Antibody substitutions against S23 ribosomal protein

The target is S23 ribosomal protein: MIAWQKARELAKAVYLVATKGELSRDFGFRDQIRRSAVSVMANLAEGFERGRRTEFHQFISIAKSSCAELRSHLYLALDIGYLDQETFTRLHAMTEELSRILGGLRASVEKQKG

The starting antibody Fv, with heavy (HC) and light (LC) chains each numbered sequentially: VH: QVQLVQSGAEVKKPGASVKVSCKASGYTFTSHPINWVRQAPRQGLEWMGMITTRAGMTRYAQKFKDRVTMTRDTSTSTVYMELSSLRSEDTAVYYCARIERLSGGDLIMDYWGQGTLVTVSS VL: DIVMTQTPLSLSVTPGQPASISCRSSESLQISEGKNNLYWYLHKPGQPPQLLIYLASNRYSGVPDRFSGSGSGTDFTLKISRVEAEDVGVYYCMQRLLGTYTFGGGTKVEIK

Structure prediction before any mutation:
């Protein structure tokens, strides 16, 4: 599943960035940003494993919400100096791409009935 | 051009509160946090705190955290700093300063307001 | 809180002569190899403060090349190779590690 592979890449990128600099020293914020990144991937996997279209649609929605939450954390990290602009731009672009993929996947699952 | 225009000078009695405004123009307000820095007569610069203008999150210097409140109004591109329980040693010039991000990610204070004199006297 | 200590408190300089200002922090300001969370600001009479040096050694845009910063860890220096009349004011070192800012006590530079 392309969405899951992109979510995995995003989670890996967030984990690596969170091991460096001032961000790595802010344990509470580091936990929050890591959790939101992993949640995207985890919700997609769980929704897929349940095997019901309505459940999968719901878990895609949760994953998309987690992606938006991660994006909010990236903005805050930028604003307080934990990320440079280059790193922010890269991670932000990854969240935007994944959000589009999740939206398309959710729409596809809905339209299969009809 | 970037401008930060602060409210005018104020005279207060001990125990009162003061609220200083800082109106931003010439840039995207929500893209830059704002610092508040003061200078008492014959003293150095002293950081009071910061507010992120996008989310309104604050960080205060320990010395002020029980007496300072910073807010922002995105519709008017204005930040506010309110200091309560004023004492004579709070007599100072209060500055707002824009936080700018350089390439490479570092943060600096590039534009400052003109300063607001707050005098606390009995 | 990180304590920032500047020396000297004041400096009287003959025009065209060099000046040197020291700043010491109570904790290391090193973020990574070669990067230190230290800044120099100049506060001229009647003007808001202005940035001179960022990350210990980088001159900000428009700052004359007679200003230079050096140091690492806990010890930092601002040098003015040839002091000019326009350089009069109070110089502050500053740190912003973990999103909290601390200024040094300031060094007044004046022309004798």
């Amino acid at each position: 599943m392309i969405a899951w592979q992109k979510a995995r890449e995003l989670a890996k990128a967030v984990y690596l960035v969170a091991t460096k600099g001032e961000l790595s020293r802010d344990f509470g914020f580091r936990d929050q940003i890591r959790r939101s990144a992993v949640s995207v991937m985890a919700n997609l996997a769980e929704g897929f494993e349940r095997g019901r279209r309505t459940e999968f649609h719901q878990f895609i929605s949760i994953a998309k919400s987690s992606c938006a939450e991660l994006r909010s954390h990236l903005y805050l990290a930028l604003d307080i100096g934990y990320l440079d602009q280059e790193t922010f731009t890269r991670l932000h672009a990854m969240t935007e791409e994944l959000s589009r993929i999740l939206g398309g996947l959710r729409a596809s699952v809905e339209k299969q009935k009809g | 051009q970037v401008q930060l225009v602060q409210s005018g000078a104020e005279v207060k009695k001990p125990g009162a509160s003061v609220k200083v405004s800082c109106k931003a123009s010439g840039y995207t307000f929500t893209s830059h946090p704002i610092n508040w820095v003061r200078q008492a007569p014959r003293q150095g610069l002293e950081w009071m705190g910061m507010i992120t203008t996008r989310a309104g999150m604050t960080r205060y210097a320990q010395k002020f955290k029980d007496r300072v409140t910073m807010t922002r109004d995105t519709s008017t591109s204005t930040v506010y700093m309110e200091l309560s329980s004023l004492r004579s040693e709070d007599t100072a010039v209060y500055y707002c300063a824009r936080i700018e991000r350089l390439s490479g990610g570092d943060l600096i204070m590039d534009y400052w307001g003109q300063g607001t004199l707050v005098t606390v006297s009995s | 809180d990180i304590v920032m200590t500047q020396t000297p408190l004041s400096l009287s300089v003959t025009p065209g002569q060099p000046a040197s200002i020291s700043c010491r922090s109570s904790e290391s300001l090193q973020i990574s190899e070669g990067k230190n969370n230290l800044y120099w600001y100049l506060h001229k009479p009647g003007q808001p403060p202005q940035l001179l040096i960022y990350l210990a050694s980088n001159r900000y845009s428009g700052v004359p090349d007679r200003f230079s910063g050096s140091g690492s860890g806990t010890d930092f220096t601002l040098k003015i190779s040839r002091v000019e009349a326009e350089d009069v004011g109070v110089y502050y070192c500053m740190q912003r590690l973990l999103g909290t800012y601390t200024f040094g006590g300031g060094t007044k530079v004046e022309i004798k």

All structures and outcomes here are computed predictions, not measurements.

Round 1. HC G105T gives a side chain to a CDR-H3 glycine that only grazes target D84. On this prediction, the substitution would make binding weaker, so the starting design stays. The variant cannot be placed reliably on the target, which leaves the loss unexplained.

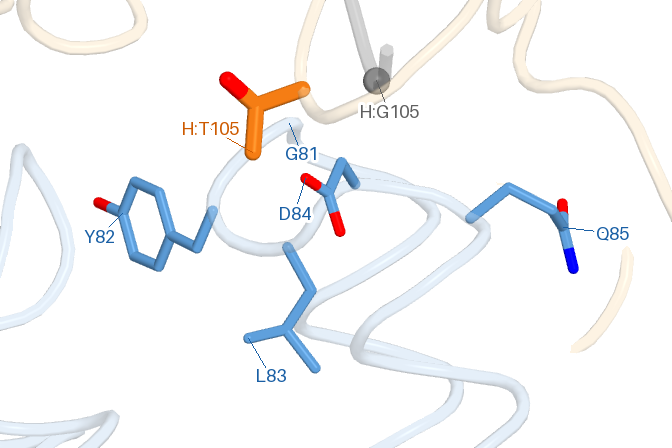
HC G105T overlaid on the earlier pose near target G81, L83 and D84, with the old residue gray, the new one orange and the target's residues blue. Throughout, dashed lines are the polar contacts of just the one model drawn; the description keeps to bonds found in a majority of the models.

Round 2. HC R101Y replaces a CDR-H3 arginine that lies against target L78 and hydrogen-bonds to its backbone. Once tyrosine is in the sequence, affinity is expected to be far lower. No dependable pose emerges, but a rigid ring may be unable to reproduce arginine's flexible, polar reach.

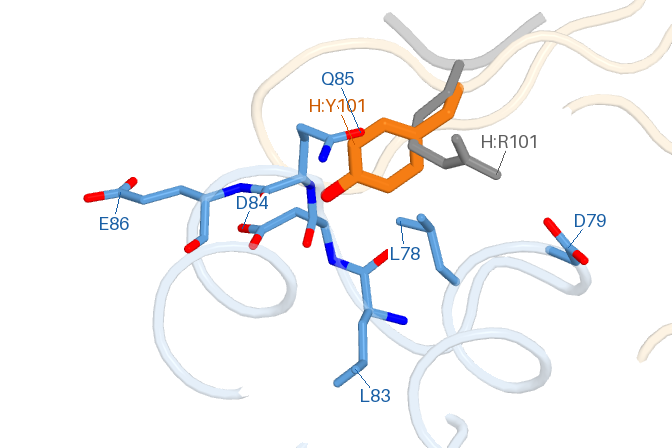
HC R101Y overlaid on the earlier pose near target L78 and D79.

Round 3. HC R54A shortens a CDR-H2 arginine that rests on target Y75. The predicted binding call is a gain, and the substitution is carried forward. Alanine still meets Y75, while HC M57 picks up target S72 and LC I31 picks up target E22. Shedding bulk probably lets the antibody settle more closely.

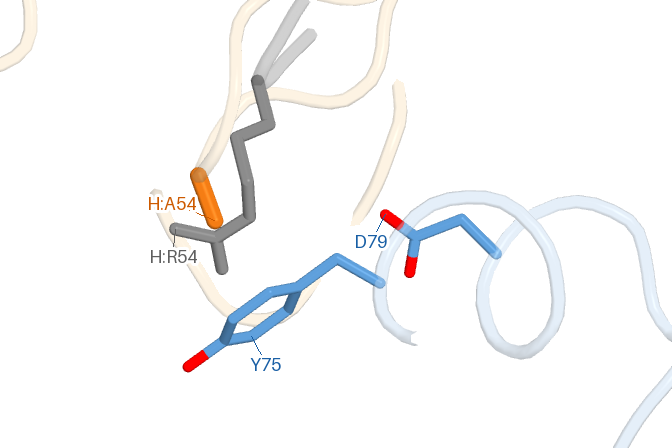
HC R54A beside target Y75 and D79.

Round 4. HC L107I alters a CDR-H3 leucine that sits against target I80 and G81. The binder bearing it is predicted to underperform the best design so far, and its placement is uncertain. Isoleucine is similarly hydrophobic but branches nearer the backbone, so shape may matter here.

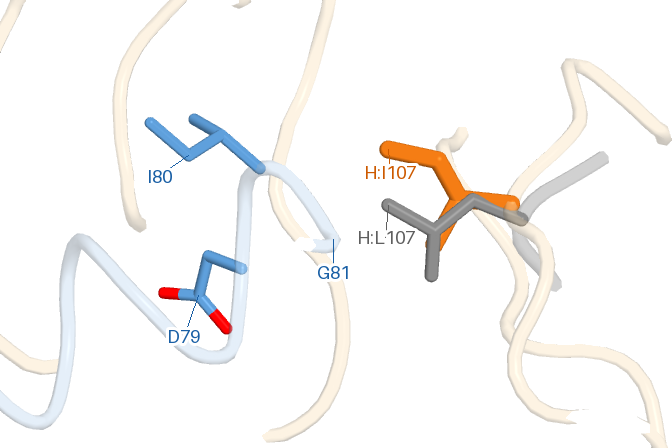
HC L107I beside target D79, I80 and G81.

Round 5. HC L107G removes that same side chain from target I80 and G81 altogether. This variant's modelled binding falls far short of the best design so far. There is no trustworthy pose to inspect, though lost hydrophobic contact and a floppier loop are plausible causes.

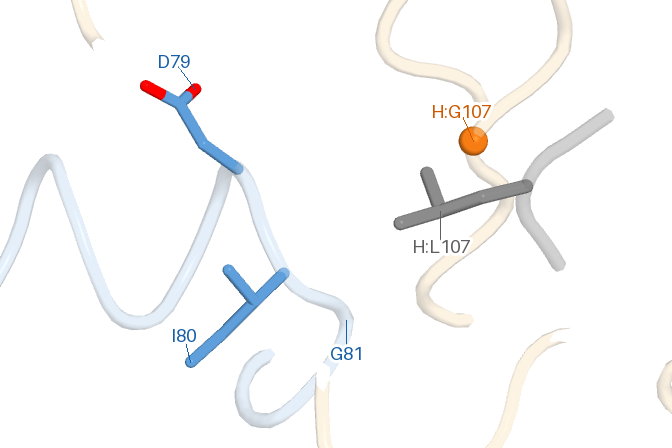
HC L107G beside target D79, I80 and G81.

Round 6. HC R101L puts a hydrophobic side chain in place of the arginine bonded to the backbone of target L78. Leucine within this part of the binding region is predicted to strongly disfavor binding. The pose is unresolved, but the loss suggests that nonpolar contact cannot replace arginine's charged, hydrogen-bonding tip.

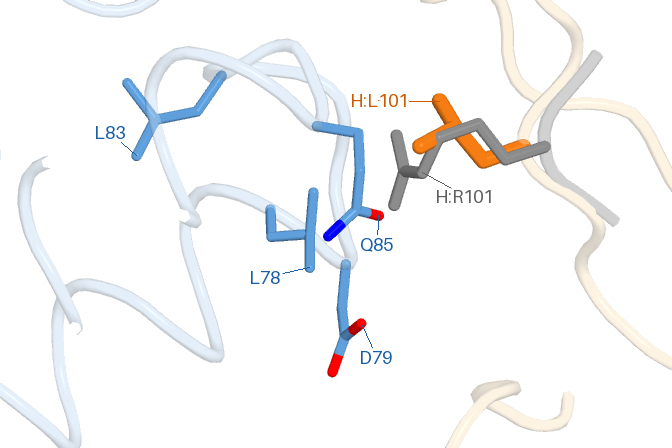
HC R101L overlaid on the earlier pose near target L78, D79 and L83.

Round 7. LC G99M enlarges a CDR-L3 glycine that brushes target I80 and Y82. On this prediction, binding would be about the same, and glycine stays. Methionine contacts I80, LC R96 forms a salt bridge with target E22, and LC L98 reaches target D26. However, HC M50, A54 and M57 lose target I80, Y75 and S72, respectively, so the gains and losses appear to cancel.

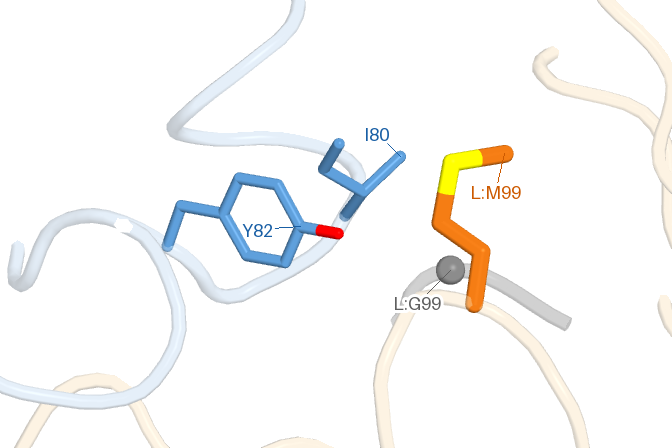
LC G99M beside target I80 and Y82.

Round 8. HC A55I enlarges a CDR-H2 alanine that has no consistent contact with the target. With isoleucine in the sequence, predicted affinity is higher, and the substitution joins HC R54A. The new side chain lies against target S72 and Y75, probably filling space along the helix that alanine leaves open.

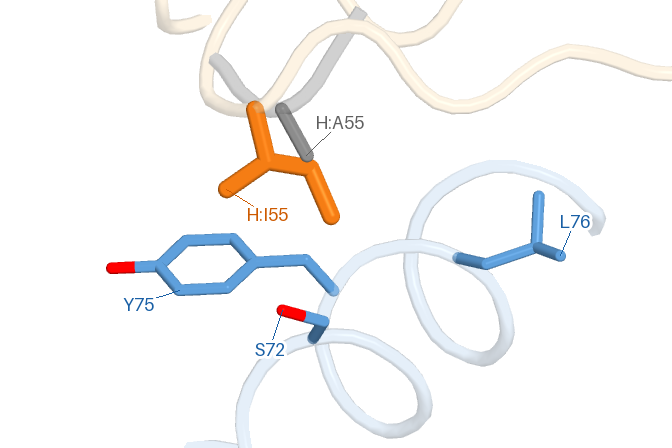
HC A55I beside target S72, Y75 and L76.

Round 9. HC R101N puts a short, neutral amide in place of the arginine, which at this stage rests against target L78. The computed binding call is a loss. Asparagine only skims target L78 and L83, and LC I31 loses target E22. Polarity without arginine's length and charge seems insufficient.

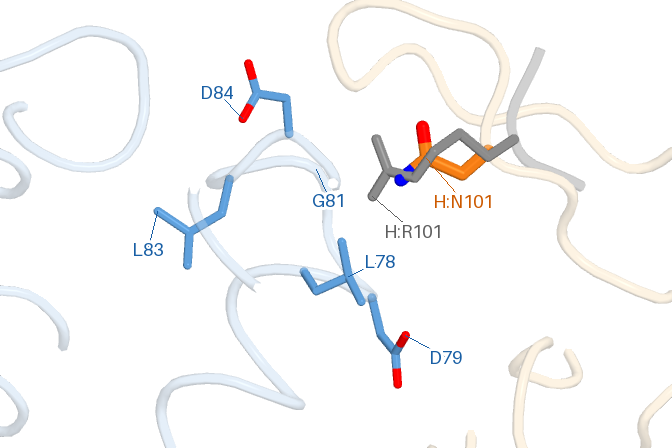
HC R101N beside target L78, D79 and L83.

Round 10. HC G105T returns, now in a design carrying HC R54A+A55I, where the glycine makes no lasting target contact. The binder bearing it is predicted to outperform the best design so far, and threonine is kept. It nestles against target loop residues G81, L83 and D84. The contrast with round 1 suggests that the CDR-H2 substitutions position the antibody so that threonine can use this surface.

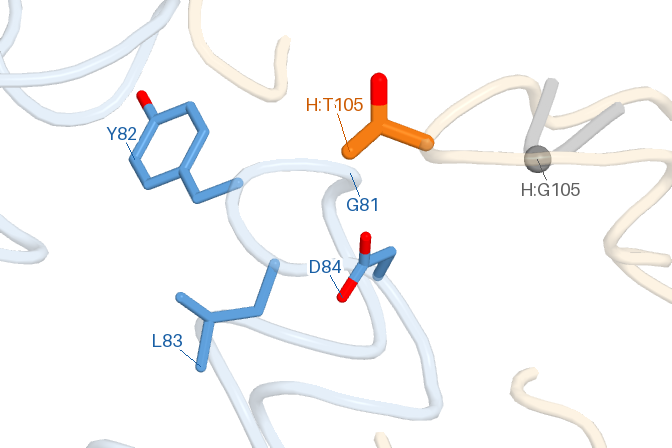
HC G105T beside target G81, Y82, L83 and D84.

Round 11. HC I55F puts an aromatic ring where isoleucine touches target S72 and Y75. The variant's predicted binding trails the best design so far. Phenylalanine keeps Y75 but not S72, and HC M50, T52 and A54 lose target D79, L76 and Y75, respectively. The ring may be bulky enough to push CDR-H2 away from the helix.

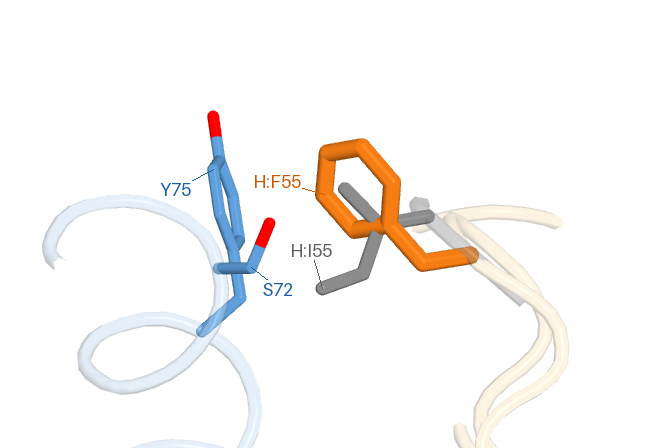
HC I55F beside target S72 and Y75.

Round 12. HC L107N exchanges the leucine on target I80 and G81 for a polar residue of similar size. Asparagine at this site is computed to strongly disfavor binding. It hydrogen-bonds to the backbone of target D79 but gives up leucine's packing. The new bond apparently cannot repay the loss of a well-fitted hydrophobic contact.

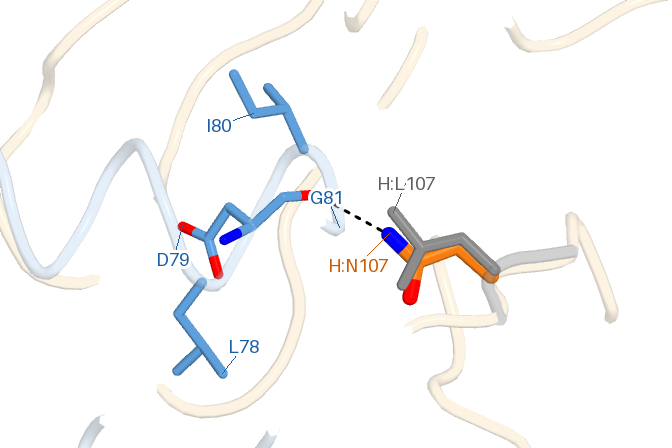
HC L107N beside target D79, I80 and G81.

Round 13. HC A54S adds a hydroxyl to the alanine touching target Y75. On this prediction, it would make binding essentially no different, so alanine stays. Serine keeps the Y75 contact, suggesting that small size matters more here than polarity.

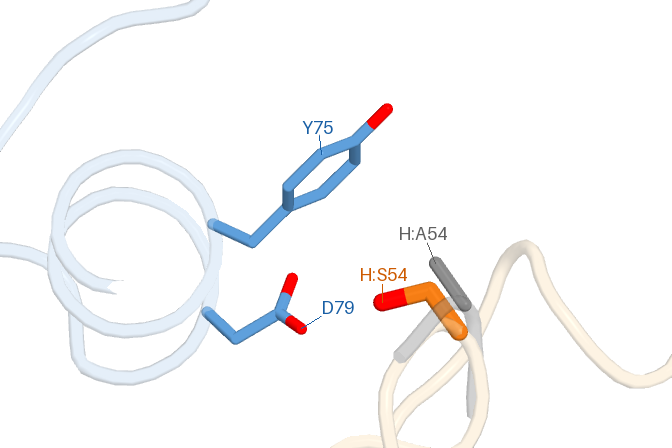
HC A54S beside target Y75 and D79.

Round 14. HC R59V replaces the CDR-H2 arginine that forms a salt bridge with target D26. Once valine is in the sequence, expected affinity is about unchanged, and arginine is retained. Valine lightly touches target L76 and I80. HC M50 loses target I80 and LC L98 loses its backbone hydrogen bond to target Y82, while LC I31 gains one to target R25. The salt bridge may contribute little, or the new bond may compensate.

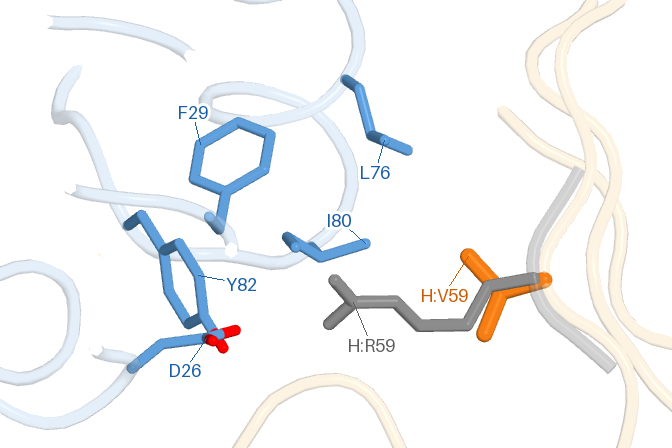
HC R59V beside target D26, L76 and I80.

Round 15. LC G99F places a ring on the glycine that skims target I80 and Y82. The predicted binding call is a large loss. Phenylalanine contacts I80 and HC I55 gains target L76, but HC M50 loses target D79 and I80, and HC T52 loses L76. Like methionine, the ring seems to disturb the heavy chain's fit, but it is less flexible and lacks methionine's accompanying gains elsewhere in the light chain.

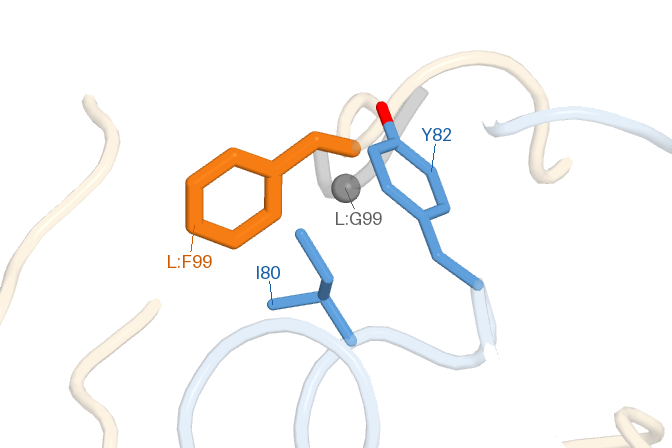
LC G99F beside target I80 and Y82.

Round 16. HC P33Y replaces a CDR-H1 proline that sits against target D79. The binder bearing it is predicted to fall far below the best design so far. Tyrosine both touches and hydrogen-bonds to D79, yet HC T52, A54 and I55 lose target L76, Y75 and S72, respectively. Its bulk probably props the neighboring loop off the helix.

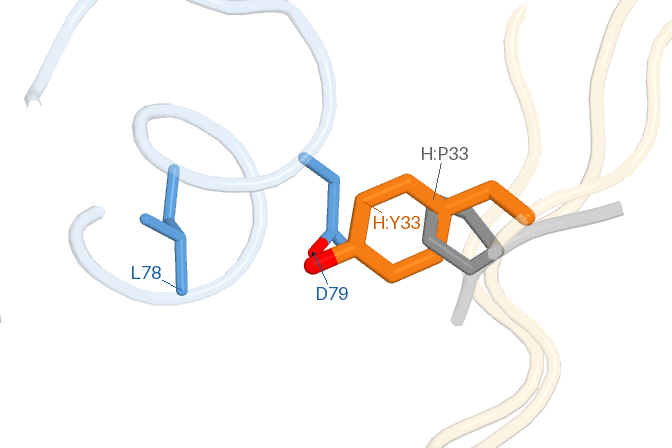
HC P33Y beside target L78 and D79.

Round 17. LC L98E introduces a negative charge at a CDR-L3 leucine that leans on target R25 and makes backbone hydrogen bonds to target E22 and Y82. The variant's modelled binding underperforms the best design so far. The backbone bonds survive, but the R25 contact disappears and LC I31 loses E22. Glutamate forms no salt bridge with R25, and may be repelled by the nearby target acids E22 and D26.

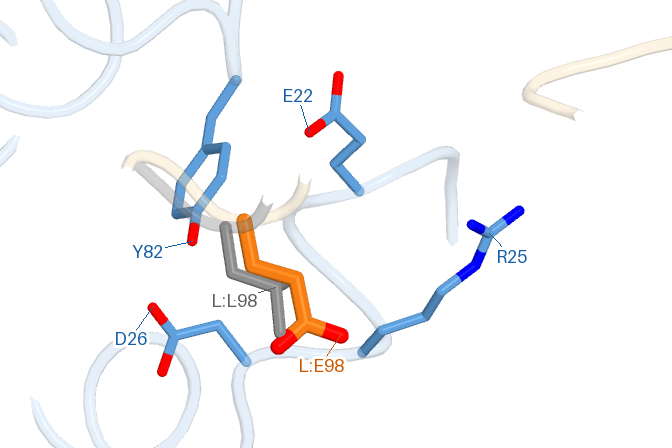
LC L98E beside target E22, R25, D26 and Y82.

The best design overall carries HC R54A+A55I+G105T. Its predicted binding ranks far above that of the starting design, and its interface is modelled with moderate confidence.

Its sequence: VH: QVQLVQSGAEVKKPGASVKVSCKASGYTFTSHPINWVRQAPRQGLEWMGMITTAIGMTRYAQKFKDRVTMTRDTSTSTVYMELSSLRSEDTAVYYCARIERLSGTDLIMDYWGQGTLVTVSS VL: DIVMTQTPLSLSVTPGQPASISCRSSESLQISEGKNNLYWYLHKPGQPPQLLIYLASNRYSGVPDRFSGSGSGTDFTLKISRVEAEDVGVYYCMQRLLGTYTFGGGTKVEIK

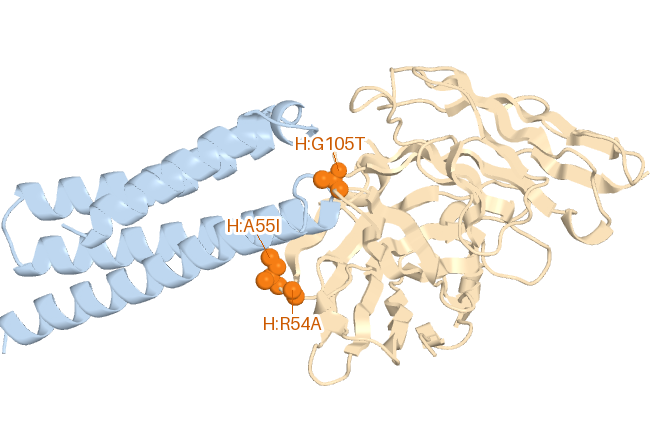
The whole final complex, with the target pale blue, the binder pale orange and the side chains of HC R54A+A55I+G105T as orange spheres.

Along the target's helical stretch from S72 to I80, the predictions favor a close, uncrowded fit. That means a small residue at HC 54, either alanine or serine, and a medium hydrophobic one at HC 55, where isoleucine ranks above both alanine and phenylalanine. Compact HC P33 and the contacts from HC M50, T52 and M57 complete this surface.

In CDR-H3, they favor the length and positive charge of HC R101, which in the final model touches target L78 and forms a salt bridge with target D79. HC 107 does best with leucine's hydrophobic shape against target I80 and G81. Threonine at HC 105 extends the interface onto the target's loop, but helps only in the design that already carries the CDR-H2 substitutions.

On the light chain, the predictions favor leucine at LC 98 against target R25, with LC I31 resting on target E22. LC 99 accepts glycine or methionine, and the salt bridge from HC R59 appears replaceable. The predictions argue against the aromatic residues tried at HC 33, 55 and 101 and at LC 99, against glutamate at LC 98, and against gaining a hydrogen bond at the expense of established packing.